Engineer: An isoleucine on a target helix, surrounded by binder side chains, marks this site. The target is the UvrD-like C-terminal domain of the ATP-dependent DNA helicase Rep from Buchnera aphidicola subsp. Acyrthosiphon pisum.

Target: GRILKAANSLIANNIHYLEKKLFSQLKYGNLIKVLIGKNEENEAQKIVKKIISQYAKKKIKYRDFAILYRGNYQSRILEKALIKENIPYNISEKSSFFSRPEIKDLLSYLRVVINRDDNHAFMRIVNIPSRQIGKTTLKKLEEWANKKHVSLFQASNNIEIKKFLNENTIKKIKNFISKIEKFTAWSCLKPSNIIDDIVDDLEYEKWLSKFLKDPNKIKNSINNVHTLSQWFKNMIKGDDFEKPMTLFQIVTRMTIRDILDDNIIKEQQDRVQLMTLHASKG

Starting 89-residue minibinder: SKRYTQTLKYPDGTKVTVTIESEGNDYEIEIKVELGGMSATLEVEGYRDDVKFFYEQFLESKEKRLKKDPNNQVVQGIIEAAKIILERM

A model of the two together, with the target as the first chain:
Amino acid sequence: GRILKAANSLIANNIHYLEKKLFSQLKYGNLIKVLIGKNEENEAQKIVKKIISQYAKKKIKYRDFAILYRGNYQSRILEKALIKENIPYNISEKSSFFSRPEIKDLLSYLRVVINRDDNHAFMRIVNIPSRQIGKTTLKKLEEWANKKHVSLFQASNNIEIKKFLNENTIKKIKNFISKIEKFTAWSCLKPSNIIDDIVDDLEYEKWLSKFLKDPNKIKNSINNVHTLSQWFKNMIKGDDFEKPMTLFQIVTRMTIRDILDDNIIKEQQDRVQLMTLHASKG
Amino acid sequence: SKRYTQTLKYPDGTKVTVTIESEGNDYEIEIKVELGGMSATLEVEGYRDDVKFFYEQFLESKEKRLKKDPNNQVVQGIIEAAKIILERM
């Protein structure tokens, strides 16, 4: 529809007139934005800052914006910029950088590092990479933790678990807990390196190589891990326009957003729409 | 127009603020979650029946999440926020 037509106009010429018209008409209309930037990351930052400016004027809602892009590299950069500025957005799950398993794994490690009582994250990572901690063991641990009103991390540290778990299983659990304690200490000393340090310590890339088997999927997943690491380094460092963020702040905001957005209907929400040019043809 | 706001506070520092604005059958509702100096918002607007359906589905989804992580006060807070919204519609 109009999104496809406006995207073609961006390629051709005279797009500045369309920008003015679209901003003046925004409620459910298509939004086309032409920004001149020095690189793709600079372009994404300008788009997001323009959205913030228009939202602050109280005439335009996030759902009145659509950002059209060609491929996953551009969507990744756009997602990073939107999350950095705390702007809610919709994107297909297949296109979302933050829905990729390797990203969810590492973010879950970070969630436990900053908040050891995060059971949801704990359960995701306890066997990633595999530690051969069985489902029955985890169920017993959950039941005991619920009975005692403590987190899984606290339960894992309690001597009373030897009443229902054997020594070999307890050793596996204690090794996991020890890793979390080590990562927490590292995050306090050098937070900008924490993702790289976790990936290296876990030999996570070797685990991915055995798990995925497809060379292209392995390469893409490794690239995604590097991208996440660089993104965190940039946010912790900050720049002239954005103050530095602590690891705790970055992960906390992402966790809150995940909880708010998980498994809900998105059509009625005030969200920026991210779509590929191919999807907008439909 | 009518405006209602309520703030919920939790021991871990979680703060959930519900804002309900209505004019006839037009509703605009915001849930703001704050923790550790950070915040995120969920804003929904539309006709009463559409917004009510959204928050009914929202509540069901978050109750399922709470079962997996029962001590999570962010999840507890947004569940209570959804209940407040549905009661006042």

Analyst: That is target I259. Every structure and binding effect here comes from computation, not experiment. Each mutant is compared with the reference, the best design so far.

Engineer: On binder helix 1, D50 grazes target Q268 and F58 rests against target I264. Which binds more strongly, D50E/F58S or the reference?

Analyst: The mutant is predicted to be stronger and becomes the reference. E50 packs against Q268, and S58 hydrogen-bonds to target N263. Binder I31 and L42 also gain contact with target L260, and binder F54 with N263. Longer reach and a new polar bond may both help, but neither edit can be credited alone.

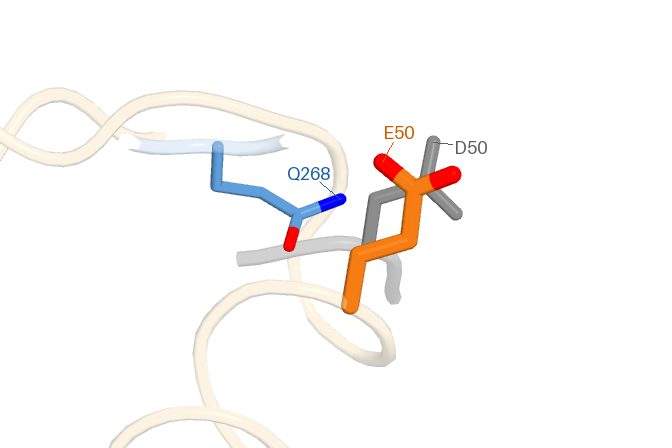
D50E beside target Q268, with the old side chain gray, the new one orange and target residues blue. These views use one predicted model apiece and draw its polar contacts as dashes; a bond that most other predictions lack is treated as absent in the text.

Engineer: Binder K68, on helix 1, brushes target N119 and E142. Should K68F keep, gain or lose binding?

Analyst: It is expected to lose a great deal, and no reliable binding arrangement emerges. The lysine's faint contacts don't explain that.

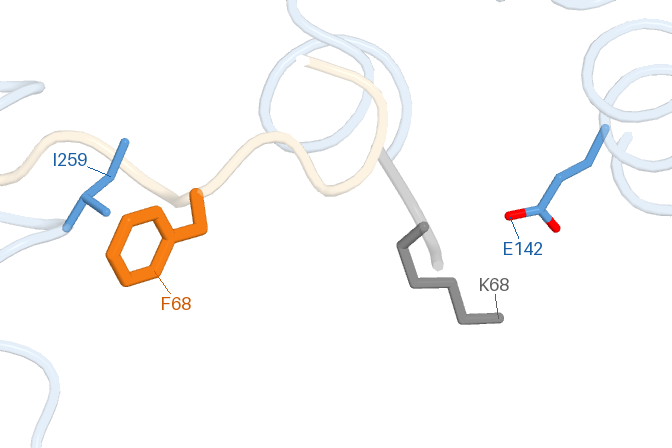
K68F in an overlay with target E142 and I259.

Engineer: On binder strand 4, E45 forms a salt bridge with target R63 and pairs backbones with target Q268. Tighter or looser after E45S?

Analyst: Tighter, by prediction, so E45S joins the reference. Serine keeps the Q268 pairing and hydrogen-bonds to R63, through a backbone interaction too. A compact polar group may fit this spot better than a long charged one.

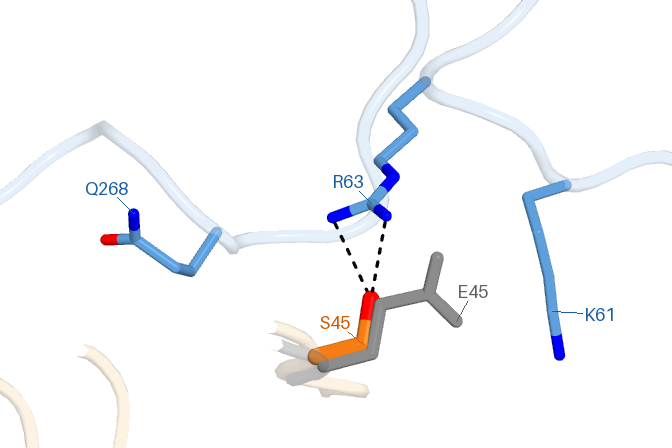
E45S with target K61, R63 and Q268.

Engineer: Binder L35, on strand 3, leans on target T252. Is binding diminished in L35E?

Analyst: Yes, predicted binding is greatly diminished. The binder sits differently, with E35 just skimming target L26. A charge probably suits the original nonpolar contact poorly.

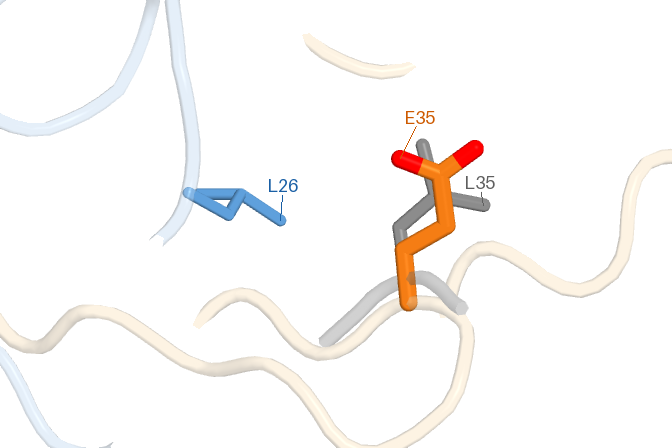
L35E in an overlay with target L26.

Engineer: Binder R65, on helix 1, makes salt bridges to target D258 and D262 and lies against target H120 and I259, near the target's positive R111. Would R65K hold on more firmly?

Analyst: No, far less firmly in the model, with no dependable placement. Lysine keeps the charge, so arginine's reach and broad, hydrogen-bonding tip presumably matter.

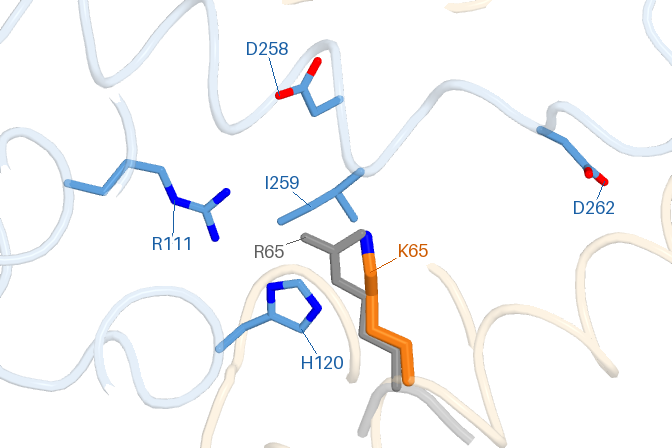
R65K with target R111, H120, D258, I259 and D262.

Engineer: P70, in a binder loop, lightly touches target N119 and N146. Suppose P70L is introduced. What happens?

Analyst: Computed binding weakens sharply, and the binder's position becomes uncertain. Such light contacts offer no explanation, though proline's rigidity may shape the loop.

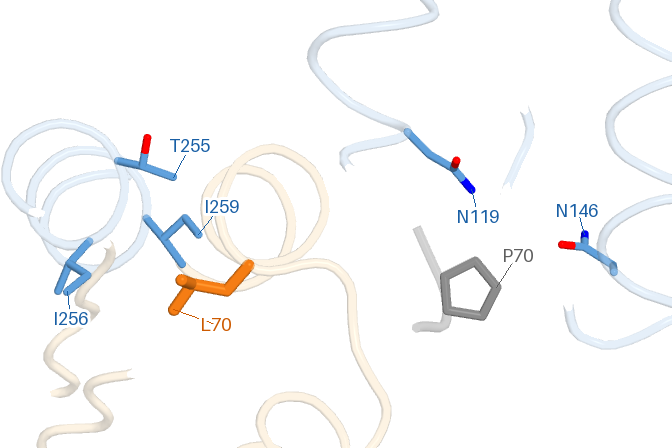
P70L in an overlay with target N119, N146 and I259.

Engineer: On binder strand 4, M38 nestles among target M245, Q249, T252 and R253. Binder E43 forms a salt bridge with target K61 and pairs backbones with target D270. How does M38R/E43Q rank against the reference?

Analyst: The reference is predicted to bind far more strongly. The mutant relocates, putting R38 against target L26, K27 and Y28, and Q43 along target L31 through V34. Charging a packed position or removing the salt bridge could each be responsible.

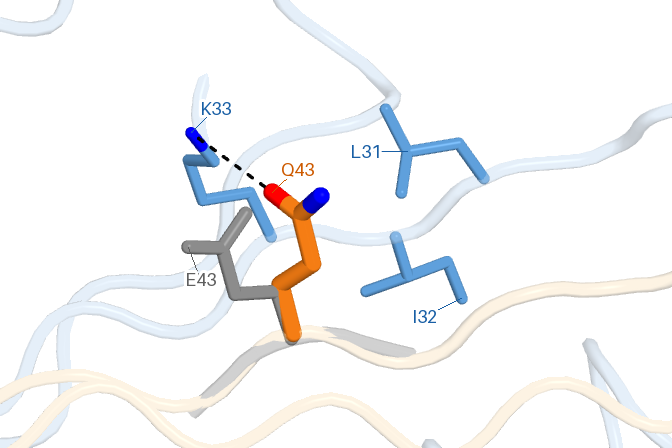
E43Q in an overlay with target L31, I32 and K33.

Engineer: Binder L35 touches target T252, while F53, on binder helix 1, covers target I265. Is L35K/F53E expected to keep, gain or lose binding?

Analyst: A large loss is expected. The binder docks differently: E53 forms a salt bridge with target R70 and touches target A279, while K35 has no stable partner. Trading hydrophobic contacts for charges likely undermines the original fit.

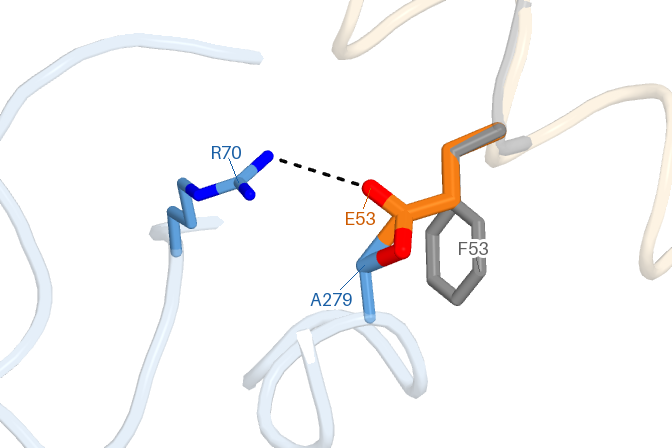
F53E in an overlay with target R70 and A279.

Engineer: Binder K62, on helix 1, hydrogen-bonds to target N263 and the backbone of target I259 and D262. Tighter or looser after K62A?

Analyst: Much looser, as modelled. The binder shifts, leaving A62 scarcely touching target E19. Alanine's side chain cannot make those bonds, which probably anchor the helix.

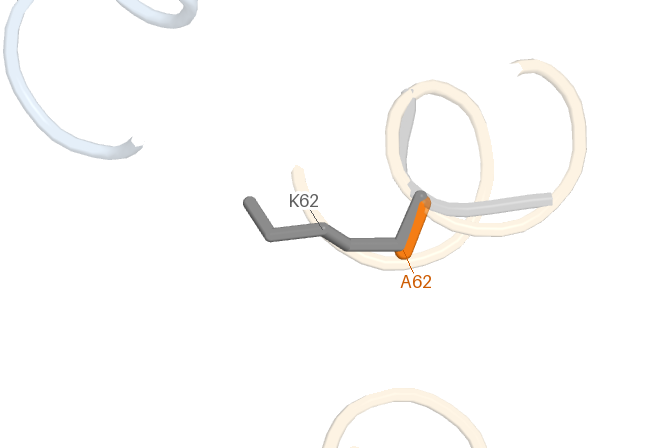
K62A in an overlay.

Engineer: Binder E43 engages target K61 and D270, and binder S45 bonds to target R63 and Q268. Does E43Y/S45K diminish binding?

Analyst: Yes, severely in the prediction, and no convincing complex forms. Removing an acid and adding a base beside positive K61 and R63 is plausibly unfavorable, though the edits aren't separated.

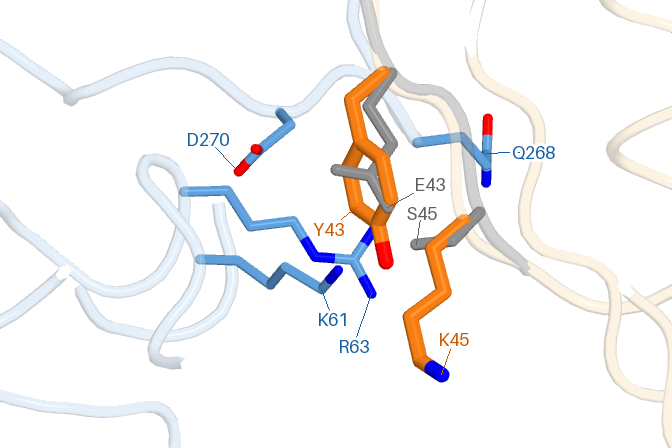
E43Y/S45K in an overlay with target K61, R63, Q268 and D270.

Engineer: Binder S39, on strand 4, has a backbone hydrogen bond with target N86, and binder R65 bridges target D258 and D262. Would S39N/R65H grip more firmly?

Analyst: No, the predicted grip is weaker. N39 keeps the N86 bond, but H65 touches only target H120. Binder M38 also loses target T252, and binder I78 loses target I259. The missing salt bridges are a likely cause, although S39N may contribute.

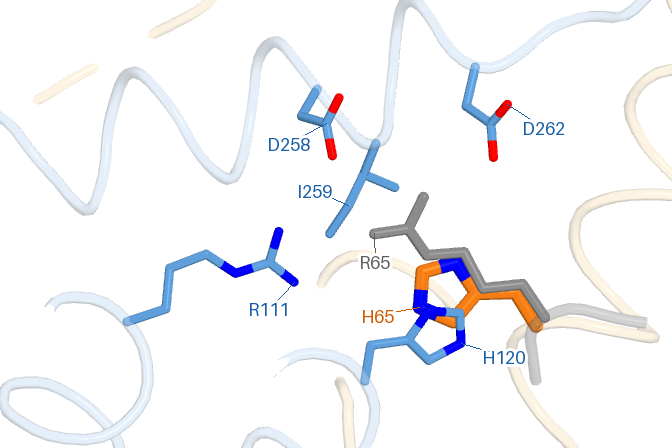
R65H with target R111, H120, D258, I259 and D262.

Engineer: Binder Q57, on helix 1, rests on target I265. What would Q57L do?

Analyst: Binding is expected to weaken. L57 still meets I265, but binder R65 loses its contact with target I259. The local contacts give no clear reason.

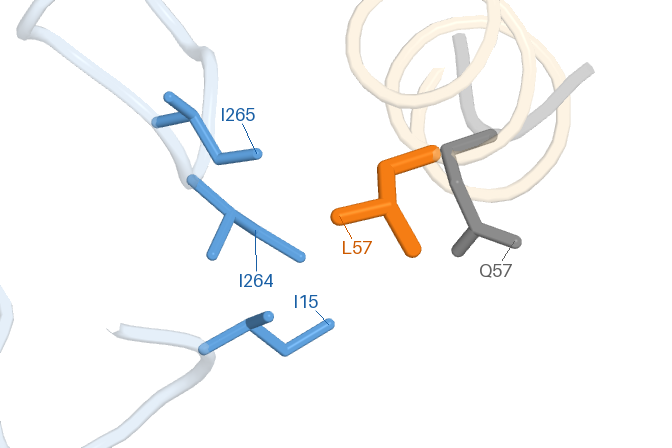
Q57L with target I15, I264 and I265.

Engineer: Binder E50 lies against target Q268, and N72, in a binder loop, grazes target I259. Which binds more strongly, E50N/N72P or the reference?

Analyst: The reference, by a wide predicted margin. The mutant settles elsewhere, with N50 against target I36 and P72 lacking any consistent contact. Either the shorter side chain or a proline-distorted loop might be the cause.

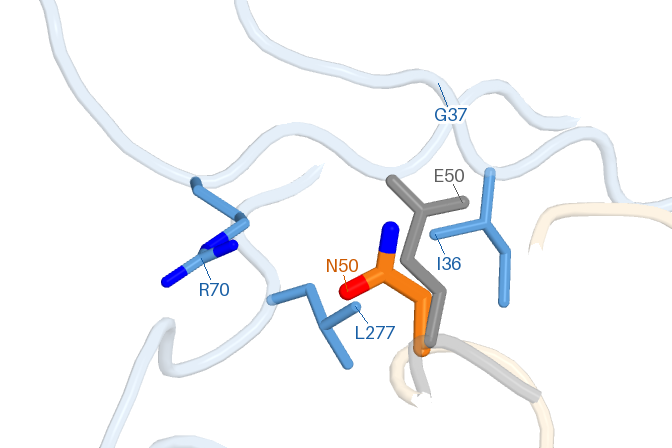
E50N in an overlay with target I36, G37, R70 and L277.

Engineer: Binder I31, on strand 3, contacts target L260. Should I31M keep, gain or lose binding?

Analyst: It is expected to keep about the same binding, and the reference stays. Methionine also reaches L260, suggesting that either hydrophobic shape serves.

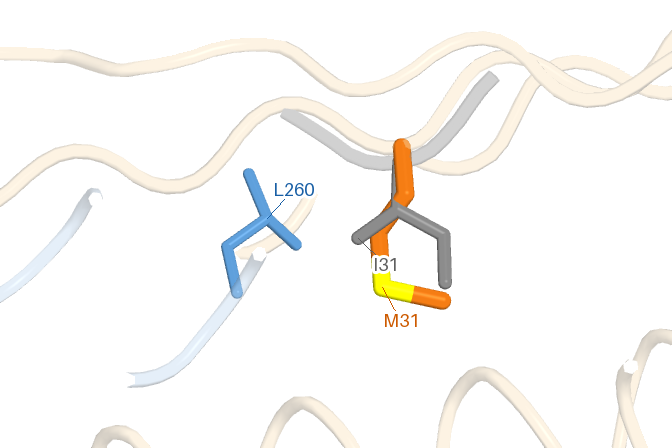
I31M with target L260.

Engineer: Back to binder L35, against target T252. Tighter or looser after L35F?

Analyst: Much looser, by prediction. F35 still touches T252, but binder S58 and K62 lose their hydrogen bonds to target N263, while binder F54 gains a backbone bond there. The bulkier ring may nudge the binder out of alignment.

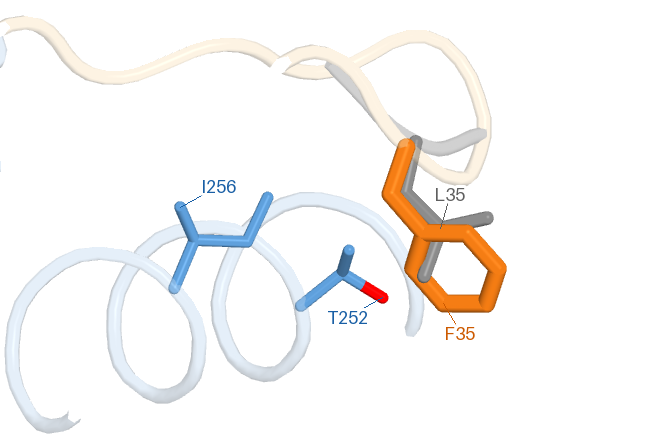
L35F with target T252 and I256.

Engineer: Which design is best overall?

Analyst: E45S/D50E/F58S, predicted to bind far better than the start, with a confidently modelled interface.

Its sequence: SKRYTQTLKYPDGTKVTVTIESEGNDYEIEIKVELGGMSATLEVSGYRDEVKFFYEQSLESKEKRLKKDPNNQVVQGIIEAAKIILERM

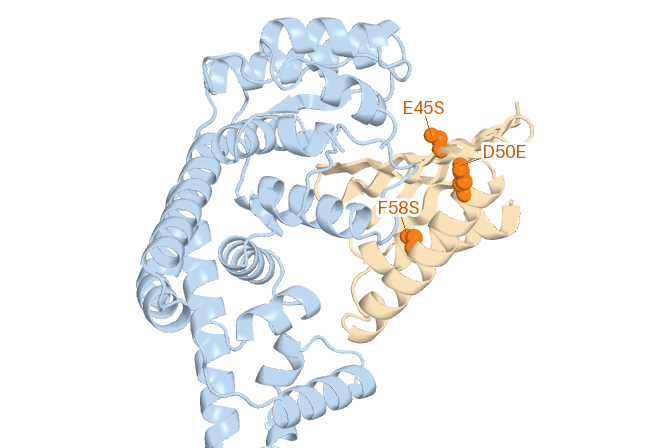
The whole final complex, with the target pale blue, the binder pale orange and the E45S/D50E/F58S side chains as orange spheres.

Engineer: What does this target want from a binder?

Analyst: The predictions favor hydrophobic cover along the target helix bearing T252, I256, I259 and L260. Binder L35, M38, V33, V74, V75 and I78 help supply it, with isoleucine or methionine at 31, while binder F53 covers target I265.

They also favor specific polar partners. On binder helix 1, that means arginine at 65 for target D258 and D262, lysine at 62 for the target backbone, and E50 together with S58 for target Q268 and N263. Binder strand 4 pairs with the target backbone, with acidic E43 facing target K61 and small, polar S45 facing target R63.

In the binder, the predictions argue against charge or an aromatic ring at 35, leucine at 57, and combined edits that make strand 4 more positive. They also disfavor K68F and P70L, so a residue with little target contact is not necessarily free to change.